# Nanobody design against UDP-N-acetylmuramate--alanine ligase

Target, UDP-N-acetylmuramate--alanine ligase from the FCB group: MESLFSYGTLQYRKVQIETFGRILNGTNDILIGYKLKELKIKNQDVINTSGEENHPIIYKTENKSDFIKGILFKVYKEEIILSDKYEACNYKRINLKFQSGKSGWVYVEK

Starting nanobody (both chains are numbered sequentially): QVQLQESGGGVVGPGGSLRLACAFSGRIDIIDAMAWFRQTPGEERDFVAAILADWPGASYGDFVEGRFTITRDNAKNTVNLQMNFLKPEDTADYYCAARVDDYYESDYDYWGQGTQVTVSS

Modelled complex:
């Protein structure tokens, strides 16, 4: 199984059902060195799924004063492909270490 | 509407210790992080330490090197900075700051007036 850190709409039950066909299990965690900003989504299918035109996106600052709260979900390897389709072209996916010491996939600004 | 007040600054010799306190009041329910920063004249403000309101861990600037400890006391609405093994380069104005929980905003928007720490050789 893989770990997937979500700070945005992937936390929503509706998004999880429509994207993965199930509710995900996860634990709270913290990503240090990133800041959050607003991204206006233009893809209507993504907007319909999330119910929101504006989604969070994070970018690296390397400042230890910058924290992102999120949920580290357990997902199957195949489900990473599904989450990539939902997050679309505005994000890249990288593997990062969290404050808990766990590692996982994160969607960040390109 | 969050108010912050620092205390505990002073003069100490090298290797000494000080304990700074930050009292916060007002809309404390919206605070999601508290931090200490420091500034010396002619330099940019440096990050010292931060603690999240609802997470037990803390973050420290690299120069801290295990010498400082940030803690919070929710009963007293304070955040404290225990500073040990102080060096002359730790001389600065120390500021308490608070970040509020805003989905699309992650800046420290509330600042205290500062408390001076002087480490004289």
């Amino acid at each position: 199984m893989e770990s997937l850190f979500s700070y945005g709409t992937l936390q929503y039950r509706k998004v999880q059902i429509e994207t993965f066909g199930r509710i995900l299990n996860g634990t709270n965690d913290i990503l240090i060195g990133y800041k959050l900003k607003e991204l206006k989504i233009k893809n209507q299918d993504v907007i319909n799924t999330s119910g929101e035109e504006n989604h969070p996106i994070i970018y690296k600052t390397e400042n230890k004063s910058d924290f992102i709260k999120g949920i580290l979900f357990k997902v199957y390897k195949e489900e990473i492909i599904l989450s990539d389709k939902y997050e679309a072209c505005n994000y890249k996916r990288i593997n990062l270490k969290f404050q808990s010491g766990k590692s996982g996939w994160v969607y960040v600004e390109k | 509407q969050v108010q912050l007040q620092e205390s505990g600054g002073g003069v100490v010799g090298p290797g000494g210790s000080l304990r700074l306190a930050c009292a916060f009041s007002g809309r404390i329910d919206i605070i999601d992080a508290m931090a200490w920063f420091r500034q010396t004249p002619g330099e940019e403000r440096d990050f010292v330490a931060a603690i999240l309101a609802d997470w037990p861990g803390a973050s420290y600037g690299d120069f801290v090197e295990g010498r400082f400890t940030i803690t919070r006391d929710n009963a007293k609405n304070t955040v404290n900075l225990q500073m040990n093994f102080l060096k002359p380069e730790d001389t600065a104005d120390y500021y308490c700051a608070a970040r509020v929980d805003d989905y699309y905003e992650s800046d420290y928007d509330y600042w205290g007036q500062g408390t001076q720490v002087t480490v004289s050789s």

All structures and effects on binding described here are computed, not measured.

Candidate 1. The binder mutations Asp54Tyr and Asp107Arg replace aspartates that form salt bridges with target Lys69 and Lys35, respectively. This pair tends to worsen predicted binding. The binder cannot be placed reliably, but the likely cost is losing both charge pairs and putting a positive arginine near a lysine.

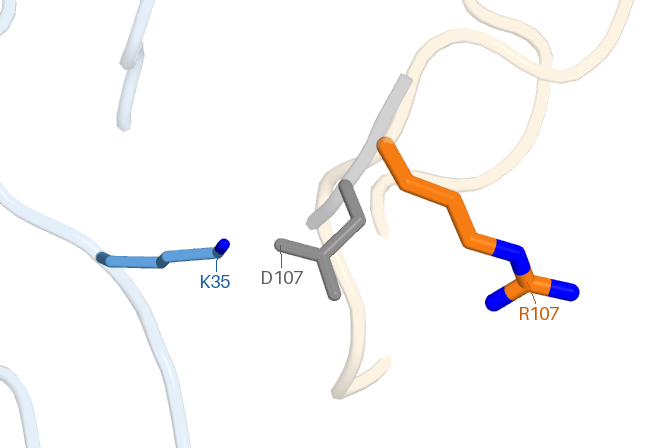
Asp107Arg beside target Lys35, with the old side chain gray, the new one orange and the target residue blue. These views use one predicted model apiece and draw its polar contacts as dashes; the text follows the consensus of the predictions, so the two can differ.

Candidate 2. Asp32Gln changes a CDR1 residue that grazes target Lys69, and Tyr108Phe changes a CDR3 residue that rests on target Ser65 and hydrogen-bonds to its backbone. Following these mutations, the binder is expected to bind less tightly. Its pose is uncertain, and either the lost charge or the lost hydroxyl could be responsible.

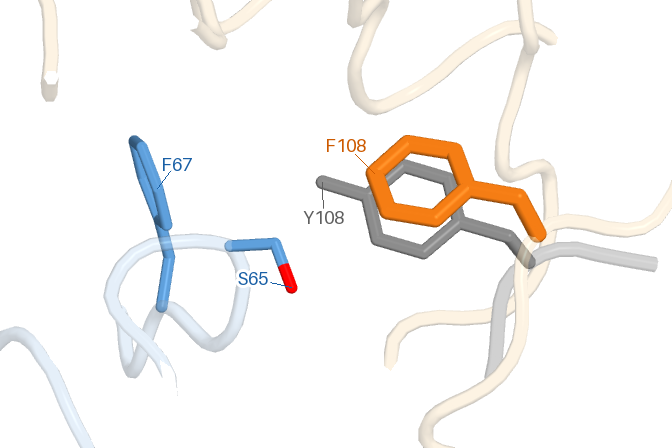
Tyr108Phe with target Ser65 and Phe67.

Candidate 3. Tyr103Arg replaces a CDR3 tyrosine in faint contact with target Tyr12 and Leu36. Introducing it is predicted to raise binding, and it is carried forward. Arg103 forms a salt bridge with target Glu52, and binder Glu105 gains a backbone-to-backbone hydrogen bond with target Leu36. The benefit may come from the charge pair or from the loop settling better without the ring.

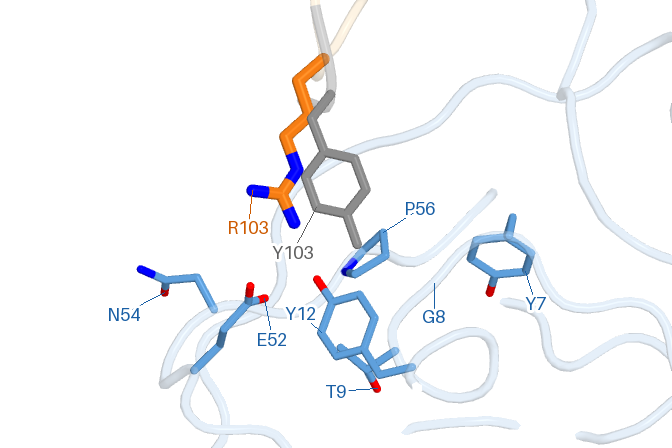
Tyr103Arg with target residues including Tyr12, Glu52 and Asn54.

Candidate 4. Ala58Leu enlarges a CDR2 residue that brushes target Gln99. Glu105Leu replaces a residue that lies against target Lys37 and hydrogen-bonds to target Tyr59 and the Leu36 backbone. The predicted effect on binding is a probable impairment. No dependable pose emerges, though leucine's side chain cannot hydrogen-bond and may be too bulky at position 58.

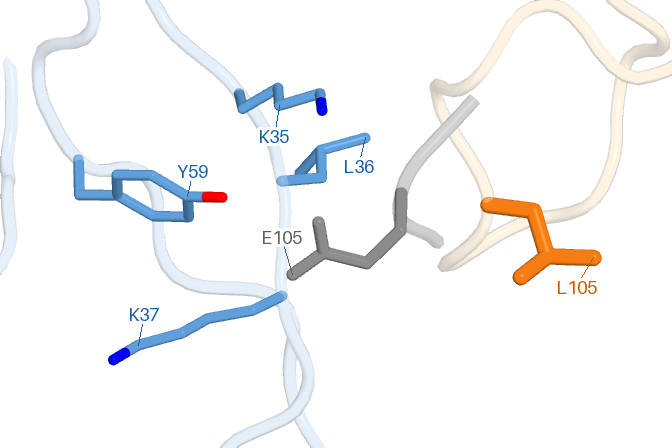
Glu105Leu with target Lys35, Leu36, Lys37 and Tyr59.

Candidate 5. Leu52Val, Trp55Arg, Pro56Leu and Tyr104His come together. Binder Leu52 contacts target Ile30 and Phe67, Trp55 contacts target Asn28 and Ile30, Pro56 skims target Gln99, and Tyr104 covers target Leu36, Lys37, Glu38 and Pro56. In silico, affinity declines relative to the best design so far.
Val52 and Arg55 keep the old partners, with Arg55 adding target Lys69, while Leu56 has no lasting contact. His104 retains only target Glu38, now with a hydrogen bond, and binder Ser106 replaces Glu105 in bonding to the target Leu36 backbone. Reduced packing at position 104 is one plausible cost.

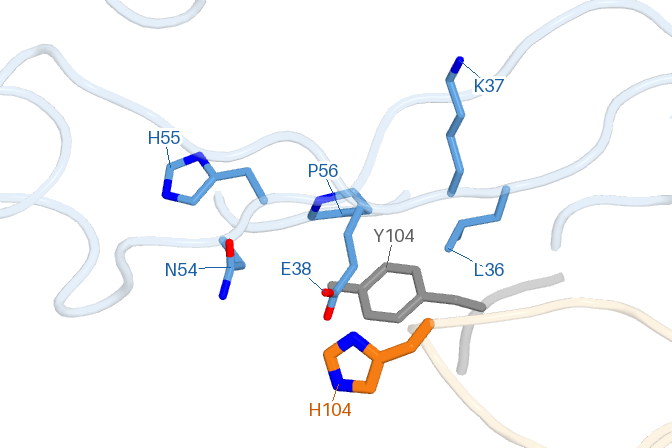
Tyr104His with target Leu36 to Glu38 and Asn54 to Pro56.

Candidate 6. Ala58Val adds bulk near target Gln99, and Ser59Gly removes a side chain that touches target Phe67 and hydrogen-bonds to the target Lys64 backbone. Computed against the best design so far, the outcome is negative for binding. The new contacts are unresolved, but glycine gives up the hydroxyl and may loosen CDR2.

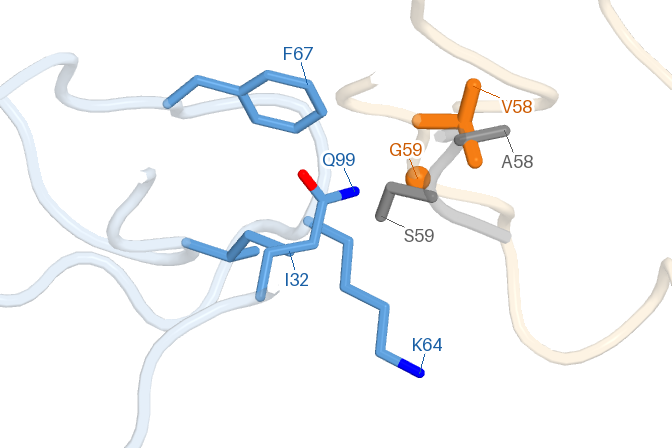
Ser59Gly and Ala58Val with target Ile32, Lys64, Phe67 and Gln99.

Candidate 7. Consider Ala50Thr and Arg99Gln, which alter two residues lying against target Phe67, with Arg99 also hydrogen-bonding to its backbone. They tend to worsen predicted binding greatly. No trustworthy placement results. Threonine may crowd the ring, and glutamine may fall short of the backbone.

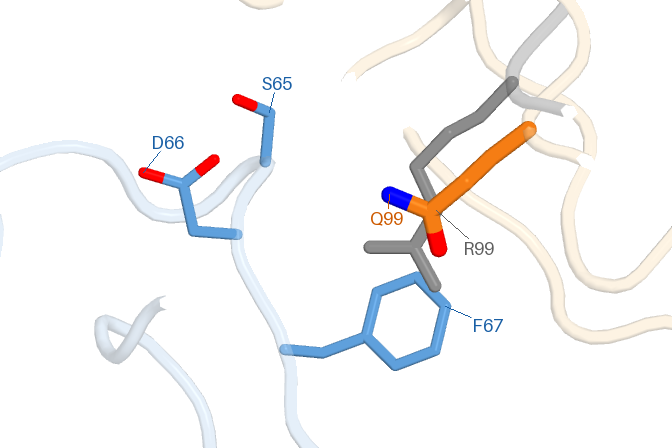
Arg99Gln with target Ser65, Asp66 and Phe67.

Candidate 8. Arg99Ile replaces the arginine holding target Phe67, and Arg103Lys replaces the one paired with target Glu52. Following both, the binder is expected to bind far less tightly, and its pose is unsettled. Lysine keeps the charge, whereas isoleucine's side chain cannot hydrogen-bond, so position 99 is the likelier cause.

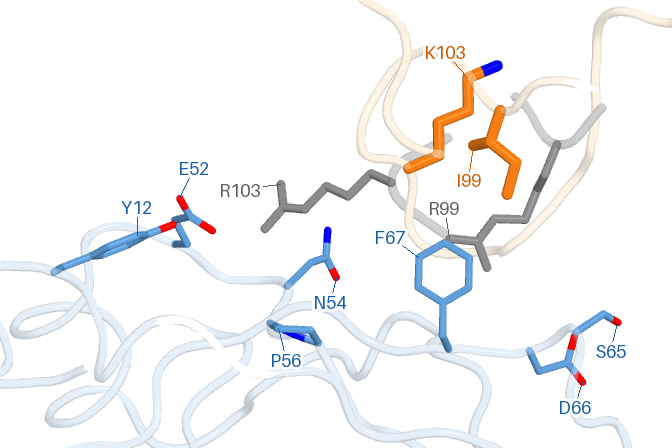
Arg103Lys and Arg99Ile with target residues including Glu52 and Phe67.

Candidate 9. Gly57Arg, Arg99Phe, Arg103Glu and Tyr104Ala change a glycine grazing target Gln99 and the CDR3 partners of target Phe67, Glu52 and the patch around Glu38. Introducing them is predicted to lower binding sharply. There is no reliable structure to inspect, but a lost hydrogen bond, repulsion from target Glu52 and lost ring packing could all contribute.

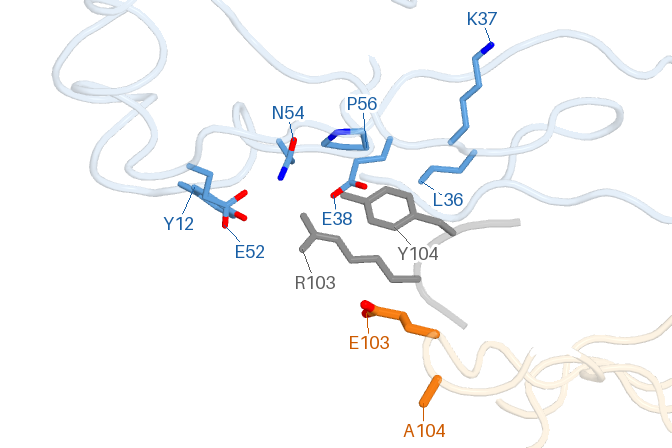
Tyr104Ala and Arg103Glu laid onto the earlier design's pose, with target residues including Glu38 and Glu52.

Candidate 10. Pro56Gln changes a residue just reaching target Gln99, and Tyr108Gln removes the ring that sits on target Ser65 and bonds to its backbone. The prediction for binding is a probable large impairment. The pose is doubtful. Glutamine may be a poor substitute for the flat ring, and losing proline may relax CDR2.

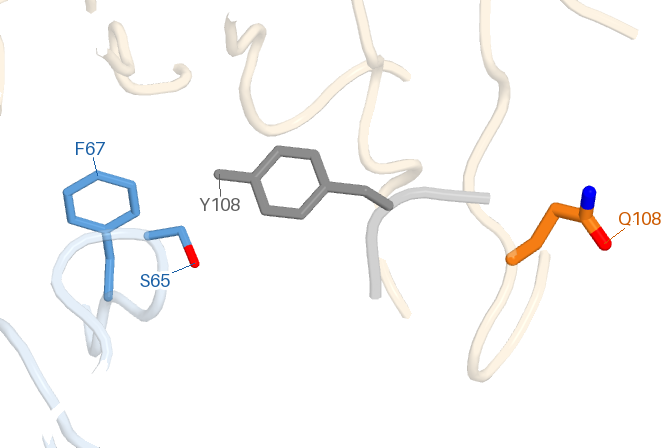
Tyr108Gln laid onto the earlier design's pose, with target Ser65 and Phe67.

Candidate 11. Trp55Ile shrinks the CDR2 side chain lying on target Asn28 and Ile30. In silico, affinity is on par with the best design so far, and the mutation is not kept. Ile55 contacts target Ile30 and Lys69, suggesting that a smaller hydrophobic group is enough here.

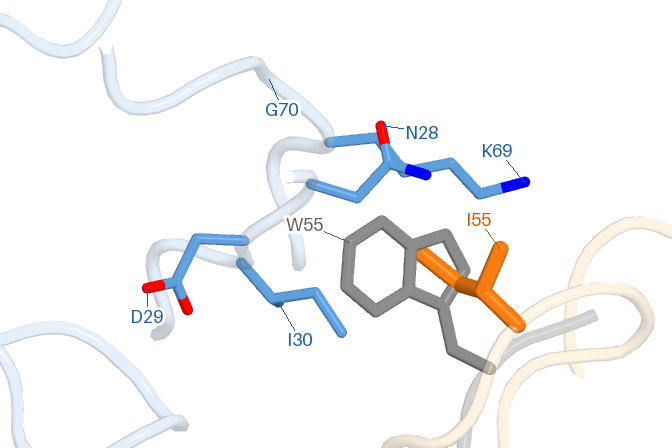
Trp55Ile with target Asn28, Asp29, Ile30, Lys69 and Gly70.

Candidate 12. Trp55Tyr, Ala58Leu, Arg99Asn and Tyr104Leu alter, in order, contacts with target Asn28 and Ile30, a light touch on target Gln99, the hold on target Phe67, and packing around target Glu38. The computed outcome is strongly negative for binding. With no clear pose the causes cannot be separated, although earlier candidates lacking Arg99 fare similarly.

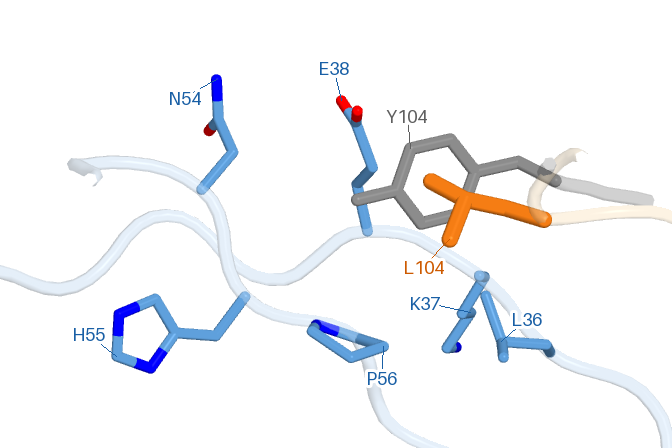
Tyr104Leu with target residues including Leu36, Lys37, Glu38 and Pro56.

Candidate 13. Consider Pro56Ile, Ala58Pro, Ser106Thr and Asp107Glu. Binder Pro56 and Ala58 skim target Gln99, while Ser106 grazes target Lys35 and Asp107 forms a salt bridge with it. The set tends to worsen predicted binding greatly. No contacts can be trusted to explain this, though moving a proline could reshape CDR2 and the longer acid could misalign the bridge.

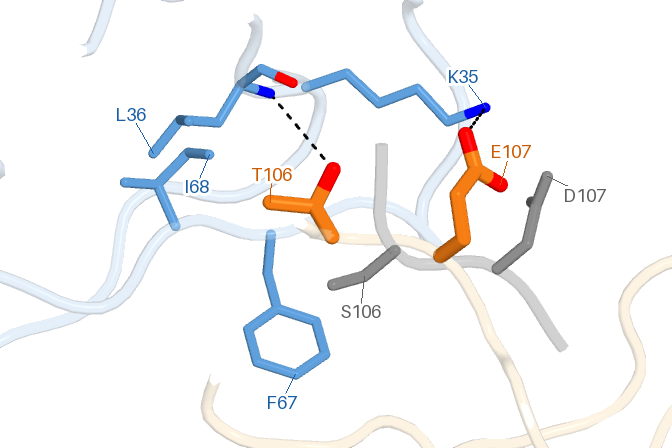
Ser106Thr and Asp107Glu with target Lys35, Leu36, Phe67 and Ile68.

Candidate 14. Asp54Asn neutralizes the partner of target Lys69, and Tyr104Leu removes the ring covering target Leu36, Lys37, Glu38 and Pro56. Following these mutations, the binder is expected to bind less tightly. Its placement is uncertain, and both the missing charge and the smaller packing surface may matter.

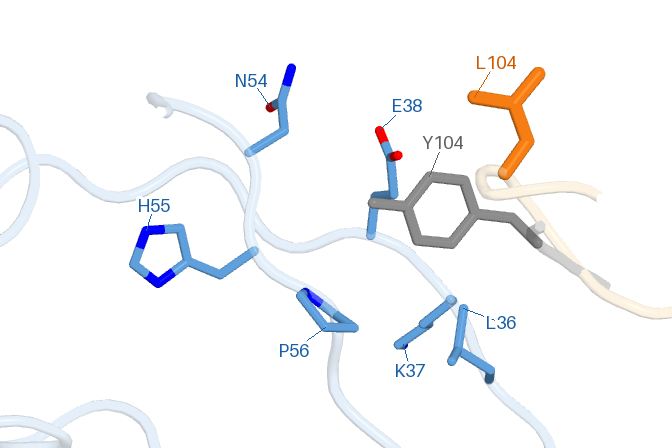
Tyr104Leu with target Leu36 to Glu38 and Asn54 to Pro56.

Candidate 15. Arg99Asn alone shortens the residue that lies along target Phe67 and hydrogen-bonds to its backbone. Introducing it is predicted to lower binding sharply, leaving no dependable pose. Asparagine is polar but probably too short to do either job. The result suggests that losing Arg99 also hurts candidates 7, 8, 9 and 12.

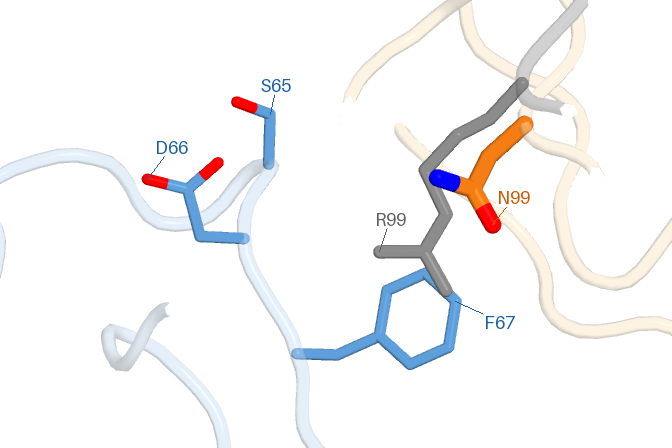
Arg99Asn with target Ser65, Asp66 and Phe67.

Candidate 16. Arg103Gly removes the side chain that pairs with target Glu52. For predicted binding it is a probable wash, and Arg103 stays. Glycine makes no persistent target contact, so the salt bridge appears dispensable. The gain in candidate 3 may owe more to removing tyrosine than to adding arginine.

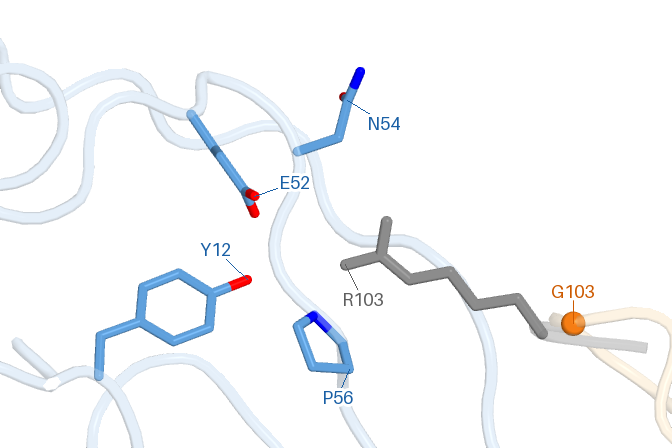
Arg103Gly with target Tyr12, Glu52, Asn54 and Pro56.

Candidate 17. Tyr108Thr replaces the tyrosine that leans on target Ser65 and bonds to its backbone. In silico, affinity declines steeply relative to the best design so far. The binder finds no reliable position. Threonine retains a hydroxyl but probably lacks the reach and surface that the ring provides.

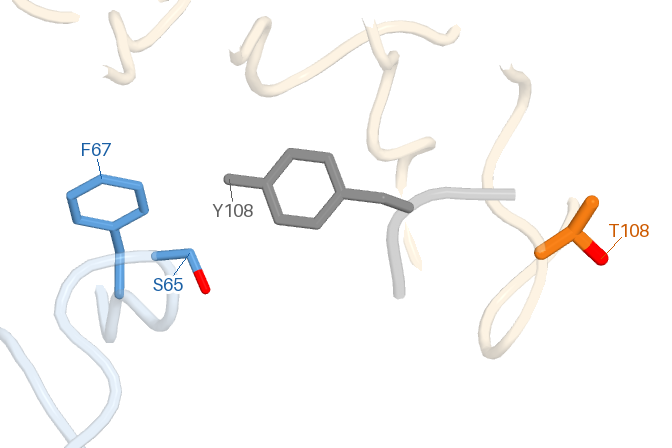
Tyr108Thr laid onto the earlier design's pose, with target Ser65 and Phe67.

Candidate 18. Leu52Pro changes a CDR2 residue contacting target Ile30 and Phe67, and Ala58Thr changes one brushing target Gln99. Computed against the best design so far, the outcome is strongly positive for binding, and both are carried forward. Pro52 keeps only target Phe67, and Thr58 lightly touches target Ile30, Ile32 and Gln99. The clearer gains lie elsewhere: the backbones of binder Asp32 and Ala53 hydrogen-bond to target Lys69, and Asp32 also forms a salt bridge with it. Proline may reshape the loop around this lysine, but neither mutation is tested alone.

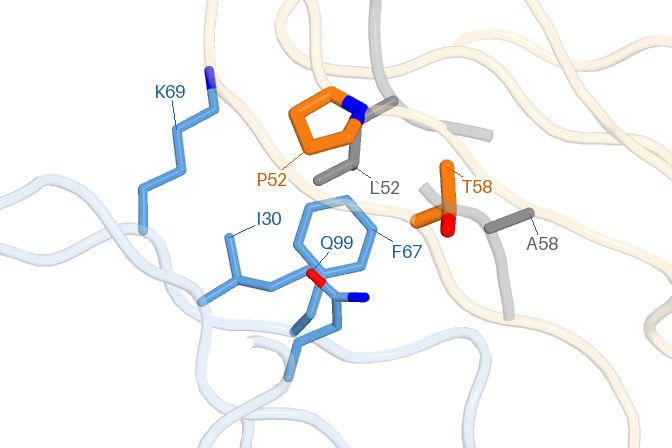
Leu52Pro and Ala58Thr with target Ile30, Phe67, Lys69 and Gln99.

Candidate 19. Trp55Ile, Tyr104Phe, Ser106Asn and Tyr108Trp come together. Binder Trp55 by now contacts target Asn28, Lys69, Gly70 and Ile71 and bonds to the target Asp29 backbone. Tyr104 covers the patch around target Glu38, Ser106 grazes target Lys35, and Tyr108 holds target Ser65. The set tends to improve predicted binding and is kept.
Ile55 contacts target Asn28, Ile30 and Lys69, and Phe104 meets target Glu38, Asn54, His55 and Pro56. Asn106 lies against target Lys35 and Leu36 and hydrogen-bonds to the backbones of target Leu36 and Phe67. Trp108 keeps the bond to target Ser65 and rests on target Phe67. Binder Asp54 regains its bridge to target Lys69 and Arg103 bonds to target Tyr12, although the backbone bonds to that lysine are lost. The added CDR3 contacts may explain the gain, but no single mutation can be credited.

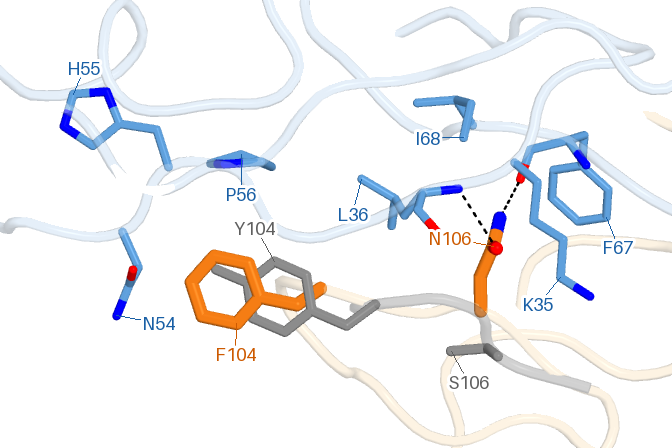
Tyr104Phe and Ser106Asn with target residues including Leu36, His55 and Phe67.

The best design overall is candidate 19, predicted to bind far better than the start. It carries Leu52Pro, Trp55Ile, Ala58Thr, Tyr103Arg, Tyr104Phe, Ser106Asn and Tyr108Trp.

Final sequence: QVQLQESGGGVVGPGGSLRLACAFSGRIDIIDAMAWFRQTPGEERDFVAAIPADIPGTSYGDFVEGRFTITRDNAKNTVNLQMNFLKPEDTADYYCAARVDDRFENDWDYWGQGTQVTVSS

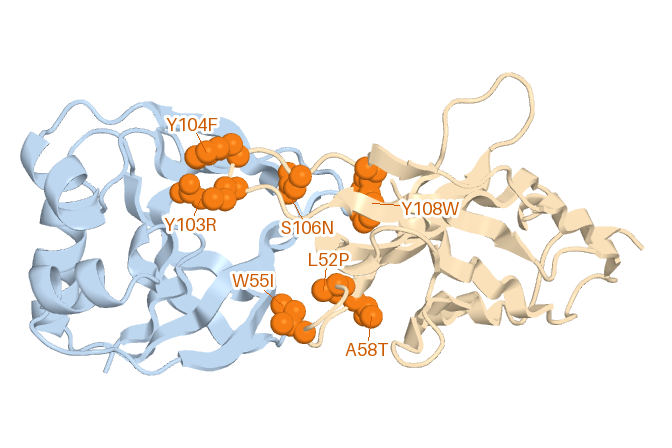
The final complex, with the target pale blue, the binder pale orange and side chains that differ from the start as orange spheres.

The predictions favor a binder built around target Lys64 to Lys69. Binder Arg99 should hold target Phe67, and position 108 needs a large aromatic hydrogen-bond donor, tyrosine or tryptophan, to reach the target Ser65 backbone. Compact binder residues Ala33, Ala50 and Pro52 sit around target Phe67, with Pro52 favored together with Thr58. Binder Ser59 bonds to the target Lys64 backbone, and framework Phe37 and Phe47, never varied, cover target Ser65.

The favored design also meets lysines with acids: binder Asp32 and Asp54 pair with target Lys69, Asp62 with target Lys64, and Asp107 with target Lys35. An aromatic at binder position 104 and asparagine at 106 look suitable, though only combined mutations support them. Position 55 accepts tryptophan or isoleucine, and 103 accepts arginine or glycine. The predictions argue most clearly against replacing Arg99 or shrinking position 108, and more tentatively against removing the interface acids, the Ser59 hydroxyl or the ring at 104.